# A nanobody against a DNA methylase domain protein, step by step

The target was the DNA methylase adenine-specific domain-containing protein from Enterobacterales.

Target sequence: MLGLAQEPGDFLGSVFMRLELDNKDLQQFFTPWSVARMMAEMQLHDAAGLLQTQPFVTLCEPCCGAGCITLAAADVLRELGHDPLCSLWVYAIDIDPLATVMAYIQLSLSGIPAAVTIGNALHDDGNKRTRYTPAHYLGNWSARLREAELIAA

Starting nanobody, numbered sequentially along the chain: QVQLVESGGALVQPGGSLRLSCAASGWTFSYSTTRWYRQAPGKEREWVATINPIGSFTAYEDSVKGRFTISRDDARNTVYLQMNSLKPEDTAVYYCAKGEGLILNHPGGYSWGQGTQVTVSS

Co-folded model of the target and the binder:
């Protein structure tokens, strides 16, 4: 089954597509890997320079879907010579609860430190729920993020 | 591009209180870092307070700790600065700045408002 996947890094999407367990409603949450890579490269075009002067980047992924672009962002940082476990923190948002559950699972299994939020990225209506991936806690990211804001001040 | 409007500046007596608002209009990402700055006449703009995009962290410049509180109203896409026990030294134009890009800790990625005047005087 796994040998049928054409795109590295999006295991859940490729499994759903190949096993014909996909649902038309679910397909909208998965981005083909080549597209996810291109978008991640655009989002992170400044990151190599920033990481010369700061220890990590925090990336907002609005409309994150199942998290494919976030997985691609981690790959982009690895190719730039950075360990995403300590150099990348992600704020992932989608209005669709099912998308955020899939993103939470994928990012958690991939070791990405993240806050995954059900909410409206463009017009926050206050009706939001956030879950943090295990890597967020294990990497002590609450403290790291606080310290970085104080230094940036 | 995000457009920011500060409001709530006024003339107030020492010991008084004000609440400043920073409302984002146009297209914006609600989940960005917001900072308050102030600039007194003849002085450089100085940082006052920060609130991060997930709301788990606030920070304050030492001279305002315990008197000022930054908060956010997610439903209105508005960040507030509650200023209590105001002193004449707090007289300044207050500005909010809000992060623009998808890299939330990018040092040069802020939009600024036009400012609101706070005057503390008898």
């Amino acid at each position: 089954m796994l040998g049928l996947a054409q795109e590295p890094g999006d295991f859940l999407g490729s499994v759903f597509m190949r096993l014909e367990l996909d649902n038309k409603d679910l397909q909208q949450f998965f981005t083909p890997w080549s597209v996810a890579r291109m978008m991640a490269e655009m989002q992170l075009h400044d990151a190599a320079g920033l990481l010369q002067t700061q220890p990590f980047v925090t990336l907002c992924e609005p409309c994150c879907g199942a998290g494919c672009i976030t997985l691609a962002a981690a790959d982009v940082l690895r190719e730039l010579g950075h360990d995403p476990l300590c150099s990348l923190w992600v704020y992932a948002i989608d209005i669709d609860p099912l998308a955020t559950v899939m993103a939470y699972i994928q990012l958690s299994l991939s070791g990405i430190p993240a806050a995954v939020t059900i909410g409206n990225a463009l017009h926050d209506d206050g009706n939001k729920r956030t879950r943090y991936t295990p890597a967020h806690y294990l990497g002590n990211w609450s403290a790291r993020l606080r310290e970085a804001e104080l230094i940036a001040a | 591009q995000v457009q920011l409007v500060e409001s709530g500046g006024a003339l107030v007596q020492p010991g008084g209180s004000l609440r400043l608002s920073c409302a984002a209009s146009g297209w914006t990402f609600s989940y960005s870092t917001t900072r308050w700055y102030r600039q007194a006449p003849g002085k450089e703009r100085e940082w006052v307070a920060t609130i991060n995009p997930i709301g788990s962290f606030t920070a304050y410049e030492d001279s305002v700790k315990g008197r000022f509180t930054i908060s956010r109203d997610d439903a209105r896409n508005t960040v507030y600065l509650q200023m209590n026990s105001l002193k004449p030294e707090d007289t300044a134009v207050y500005y909010c700045a809000k992060g623009e890009g998808l890299i939330l800790n990018h040092p040069g990625g802020y939009s600024w408002g036009q400012g609101t005047q706070v005057t503390v005087s008898s």

All structures and binding effects described here were inferred by computation rather than measured.

Step 1. The His106Tyr mutant looked like a setback in predicted binding. In the binder's CDR3 loop, His106 had hydrogen-bonded to target Asp46 and rested against target Leu50. The variant could not be placed reliably, so a poor fit for the larger ring was only a possible explanation.

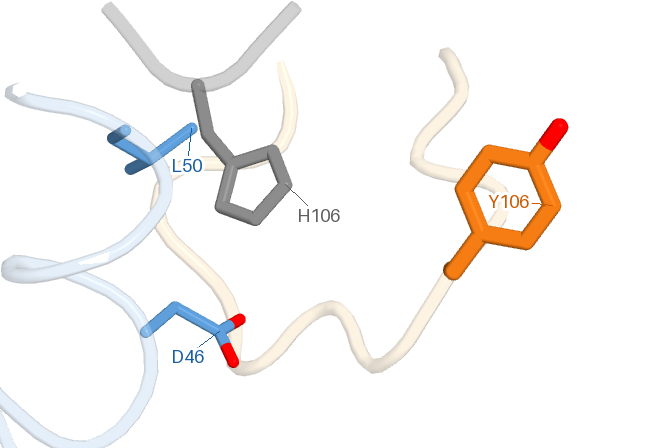
His106Tyr laid onto the earlier design's pose, with the old side chain gray, the new one orange, and target Asp46 and Leu50 blue. Here and below, any dashes link polar atoms that lie close in one sampled model; the description keeps to bonds found in a majority of the models.

Step 2. The Ser56Asp variant was expected to bind more strongly than the starting design, and became the best design so far. Ser56, in CDR2, had made no lasting contact, whereas aspartate hydrogen-bonded to target Tyr132. A carboxylate is a good acceptor for a tyrosine hydroxyl, which may explain the gain.

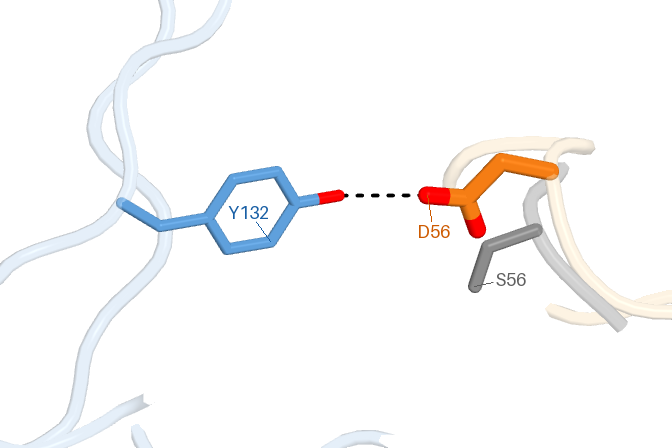
Ser56Asp beside target Tyr132.

Step 3. The Asn105Asp variant's predicted affinity sank far below that of the best design so far. In CDR3, Asn105 had hydrogen-bonded to target Gln54, Thr58 and the backbone of Phe56 and Thr58, while lying against Val57. Aspartate gave no trustworthy pose. It has nearly the same shape, so the loss probably came from exchanging a hydrogen-bond donor for a negative charge.

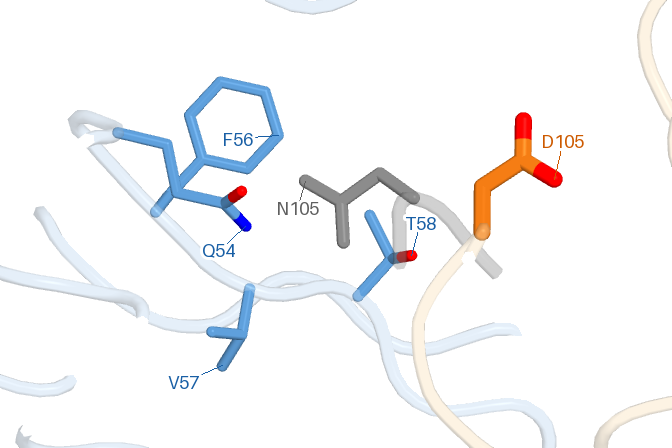
Asn105Asp with target Gln54, Phe56, Val57 and Thr58.

Step 4. The computed binding verdict on Asn105Tyr was much worse. This variant also lacked a dependable pose. A bulky phenol presumably could not reproduce the small amide's hydrogen bonds around target Thr58, so Asn105 stayed.

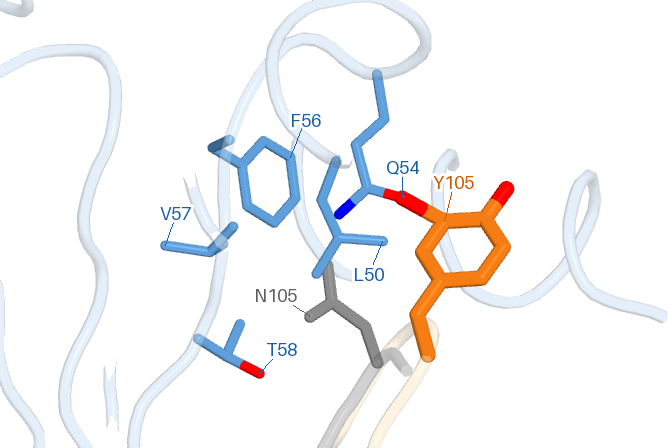
Asn105Tyr with target Leu50, Gln54, Phe56, Val57 and Thr58.

Step 5. Variant Tyr31Ile, modelled against the target, gained affinity and was carried forward. In CDR1, tyrosine had touched target Tyr91, Ile93 and Ala121; isoleucine kept the last two and exchanged Tyr91 for Cys60. The smaller aliphatic group may have suited this hydrophobic patch better. Nearby, binder Thr28 gained a hydrogen bond to the backbone of target Ala121, while binder Ser30 lost one.

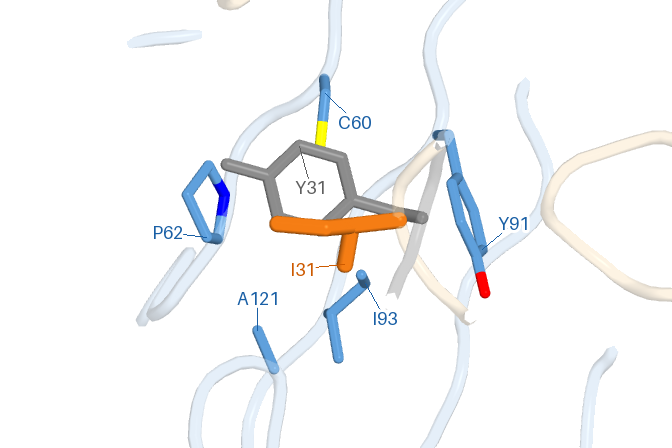
Tyr31Ile among target Cys60, Pro62, Tyr91, Ile93 and Ala121.

Step 6. The His106Val mutant looked like a weaker binder in the predictions. Valine still touched target Leu50 but lost the hydrogen bond to target Asp46, and binder Pro107 came away from Leu50. Together with step 1, this suggested that histidine offered a useful combination of size and polarity.

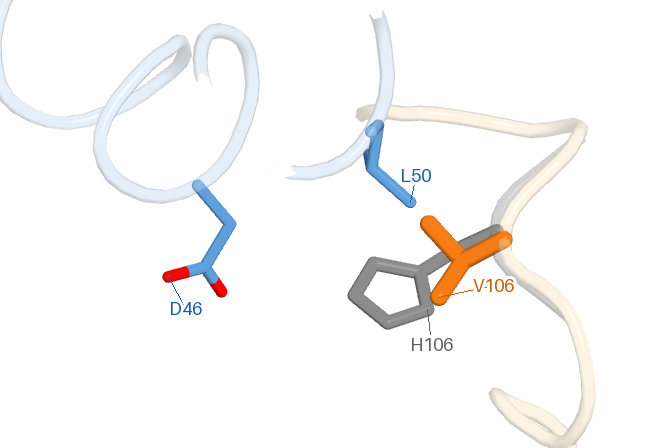
His106Val beside target Asp46 and Leu50.

Step 7. The Ser30Trp variant was predicted to bind more tightly than the best design so far, and took its place. This CDR1 serine had hydrogen-bonded to target Asp124 and, through its backbone, target Tyr91. Tryptophan spread across the target loop from Ala121 to Asp124, reached Lys128, and hydrogen-bonded to the backbone of Asn120 and Ala121. That broad coverage probably helped. Binder Phe29 also took over from Thr28 against target Ala121 and Leu122.

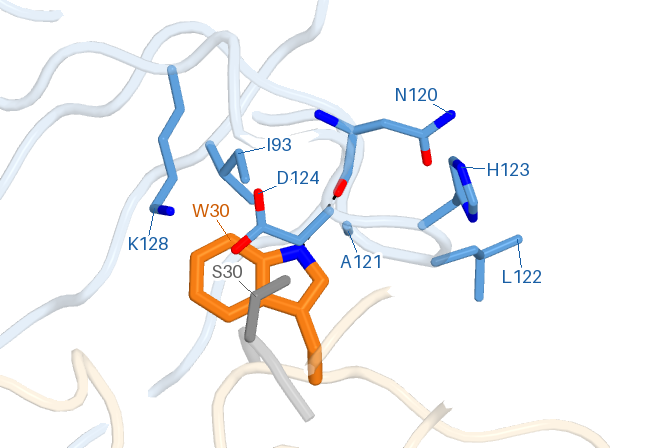
Ser30Trp with target Ile93, Asn120 through Asp124, and Lys128.

Step 8. The Phe57Arg variant's computed affinity fell below that of the best design so far. The CDR2 phenylalanine had lain against target Arg146 and Leu150, whereas arginine only grazed target Ser142 and Glu149. Binder Thr33 and Arg35 also lost their hydrogen bond and salt bridge, respectively, to Glu149. This part of the target helix seemed to prefer an uncharged ring.

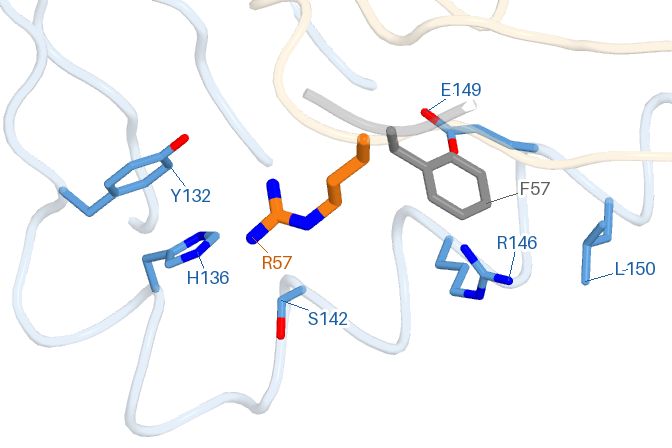
Phe57Arg near target Ser142, Arg146, Glu149 and Leu150.

Step 9. For Leu104Tyr, the verdict was a large drop in predicted binding. Leu104, in CDR3, had paired its backbone with that of target Thr58 and nestled against target Thr58 and Cys60. No reliable pose emerged with tyrosine, whose ring may have been too large to allow that pairing.

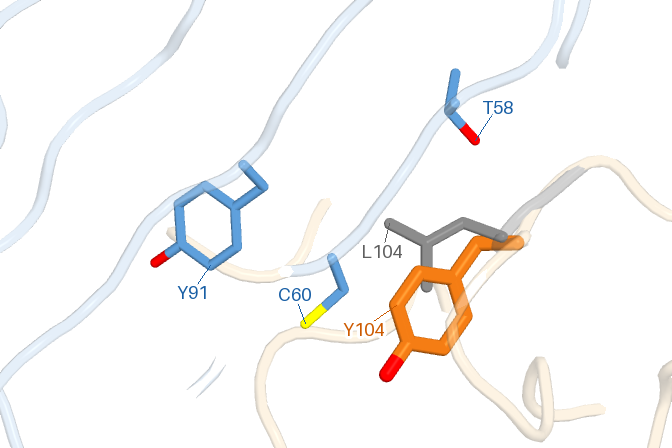
Leu104Tyr with target Thr58, Cys60 and Tyr91.

Step 10. Variant Ile103Arg, modelled against the target, suffered a large loss of affinity. The CDR3 isoleucine had sat against target Leu50 and Val57. The variant's placement was uncertain, but putting a charge against these nonpolar side chains would likely be costly.

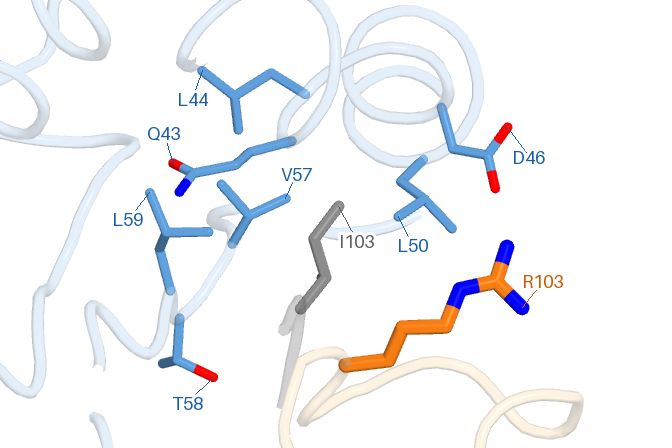
Ile103Arg laid onto the earlier design's pose, near target Asp46, Leu50, Val57 and Leu59.

Step 11. The Gly55Ile mutant looked like a large improvement in predicted binding, and became the best design so far. Glycine had made no consistent contact from CDR2. Isoleucine leaned on target Leu145 and Arg146, and its backbone hydrogen-bonded to Arg146. Binder Asn52 also gained a hydrogen bond to target Glu149, which binder Phe57 now touched. The added side chain plausibly covered unused helix surface and steadied the loop.

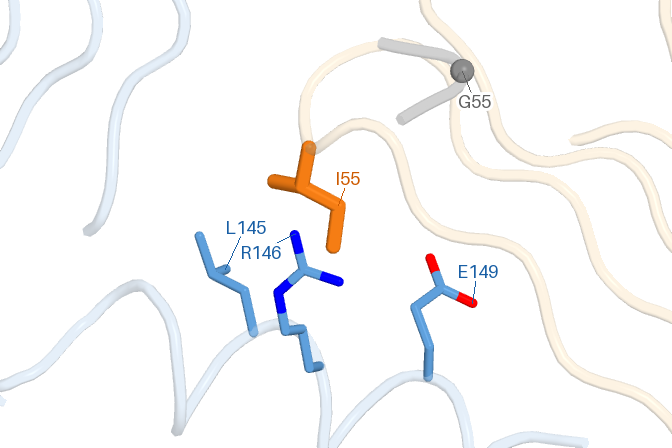
Gly55Ile with target Leu145, Arg146 and Glu149, the old binder laid onto the new pose.

Step 12. The Asn105Asp variant, made again on this newer background, was expected to bind far more weakly than the best design so far. Asparagine's hydrogen bonds to target Gln54, Phe56 and Thr58 disappeared, leaving aspartate just brushing Thr58. As in step 3, the neutral amide appeared to matter.

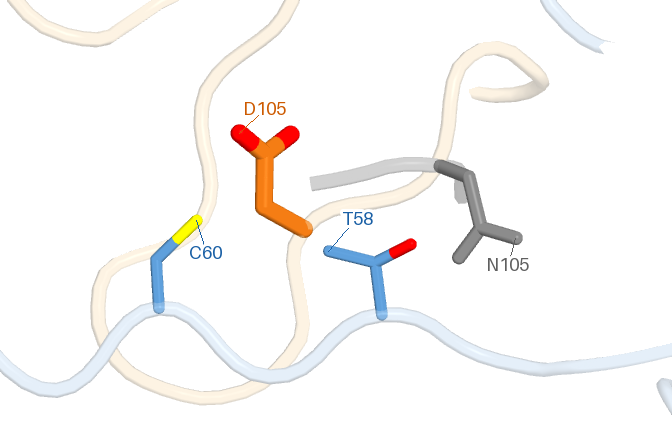
Asn105Asp with target Thr58 and Cys60, the old binder laid onto the new pose.

Step 13. The Asp56Glu variant's predicted affinity stayed about level with that of the best design so far, and Asp56 was retained. By then the aspartate no longer showed its hydrogen bond to target Tyr132, and either acid only skimmed target Arg146. With so little contact, the extra length probably made little difference.

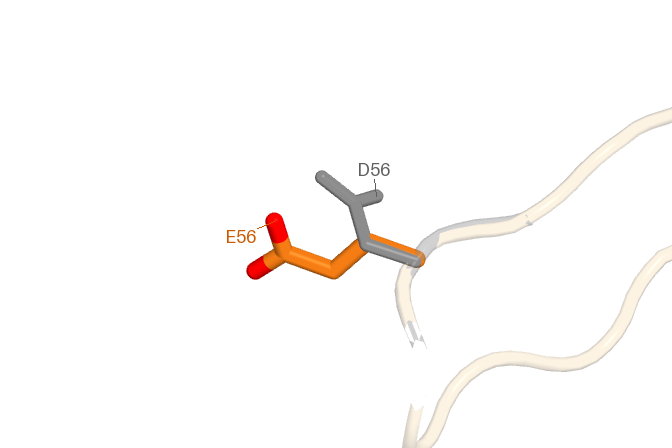
Asp56Glu, with no target residue close enough to be drawn.

Step 14. The computed verdict on Asn52Pro was sharply worsened binding. Asn52, in CDR2, had hydrogen-bonded to target Glu149, which proline hardly reached. The bond from binder Ile55 to target Arg146 also went, as did a salt bridge from binder Arg72 to target Asp124. Proline cannot donate a hydrogen bond, and its rigid ring may also have distorted the loop.

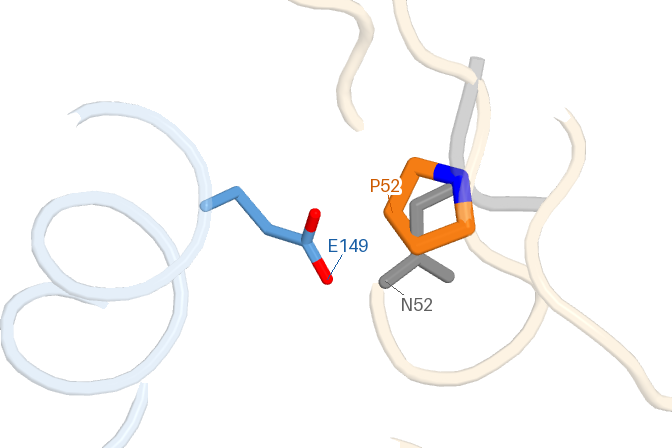
Asn52Pro beside target Glu149.

Step 15. Variant Asn52Phe, modelled against the target, lost affinity. The ring stayed in contact with target Glu149 but offered no hydrogen bond, and binder Ile55 again lost its backbone bond to target Arg146. New contacts, including a backbone bond from binder Ile54 to target Tyr132, apparently did not compensate.

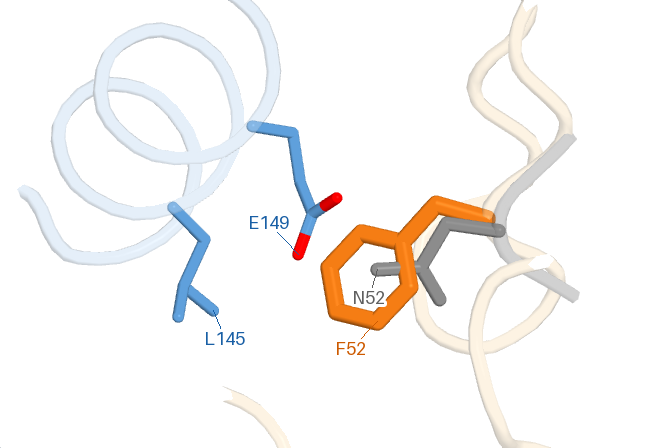
Asn52Phe with target Leu145 and Glu149.

Step 16. The Arg35Phe mutant looked like a major setback for predicted binding. From CDR1, Arg35 had formed a salt bridge with target Glu149 and lain along target Ala152 and Ala153. Phenylalanine held no stable contact, presumably because it lacked both the charge and the reach.

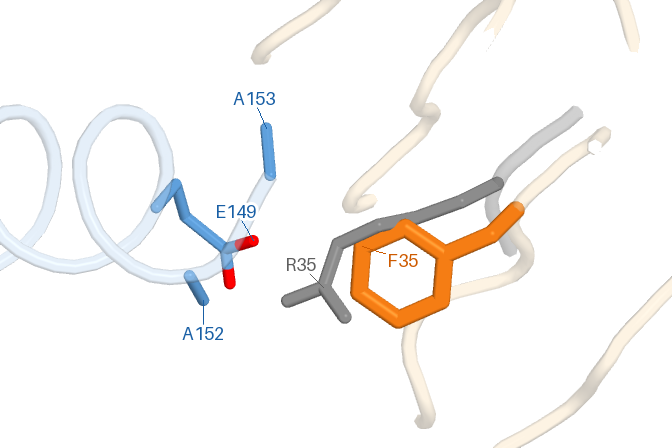
Arg35Phe with target Glu149, Ala152 and Ala153.

Step 17. The Pro107Thr variant was expected to bind more weakly than the best design so far. The CDR3 proline had rested on target Leu50, while threonine made only glancing contact with target Leu50 and Gln54. Losing a nonpolar contact, and perhaps some loop rigidity, could account for this.

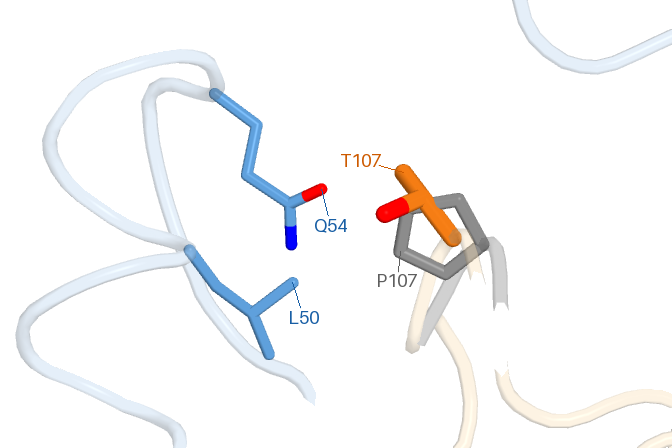
Pro107Thr near target Leu50 and Gln54.

Step 18. The Asn52Tyr variant's predicted affinity dropped below that of the best design so far. Tyrosine touched target Glu149 but, despite its hydroxyl, did not hydrogen-bond to it. Binder Asn105 also lost some hydrogen bonding to target Thr58. Every replacement of Asn52 had removed the bond to Glu149, suggesting that a short, well-placed donor mattered.

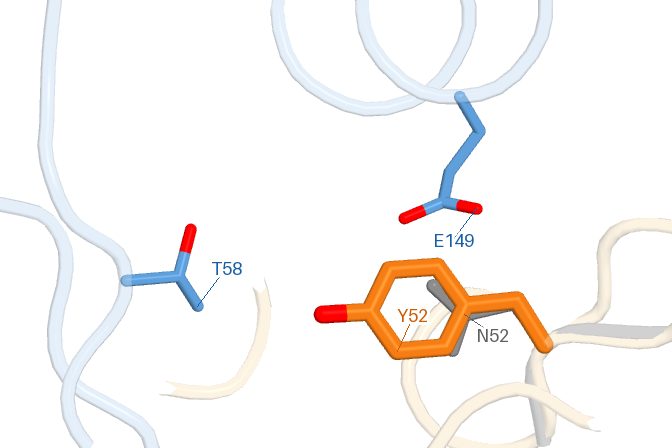
Asn52Tyr with target Thr58 and Glu149.

The best design overall was that of step 11, carrying Ser30Trp+Tyr31Ile+Gly55Ile+Ser56Asp. It was predicted to bind far better than the start, with a confidently modelled interface.

Final sequence: QVQLVESGGALVQPGGSLRLSCAASGWTFWISTTRWYRQAPGKEREWVATINPIIDFTAYEDSVKGRFTISRDDARNTVYLQMNSLKPEDTAVYYCAKGEGLILNHPGGYSWGQGTQVTVSS

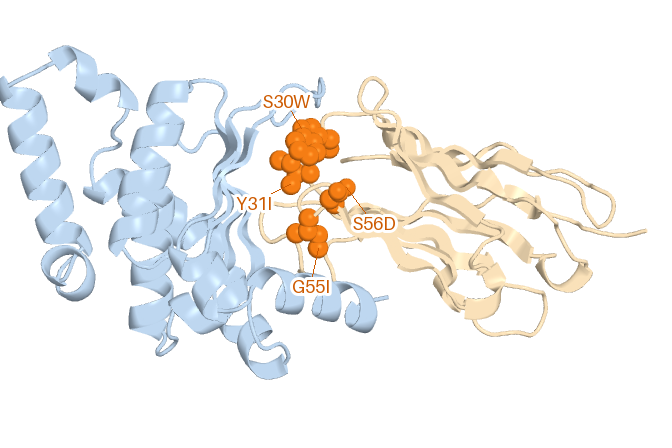
The final complex, with the target pale blue, the binder pale orange, and side chains that differ from the start as orange spheres.

The predictions favored a binder that engaged this target with all three loops. In CDR3, they preferred aliphatic Ile103 and Leu104 along the target strand from Val57 to Cys60, with the neutral amide of binder Asn105 supplying hydrogen bonds. Binder His106 suited target Asp46, and binder Pro107 suited target Leu50.

In CDR1, they favored a large aromatic at position 30 across the target loop around Ala121, a compact hydrophobe at 31, and arginine at 35 facing target Glu149. In CDR2, they favored a small donor at 52 for that same glutamate, and hydrophobic residues at 55 and 57 against the target helix around Arg146. Either acid served at binder position 56.

The replacements most worth avoiding, by predicted binding, were arginine at binder position 103, tyrosine at 104, aspartate or tyrosine at 105, proline at 52 and phenylalanine at 35. Aromatics at 52, arginine at 57, tyrosine or valine at 106 and threonine at 107 were also disfavored, though less severely.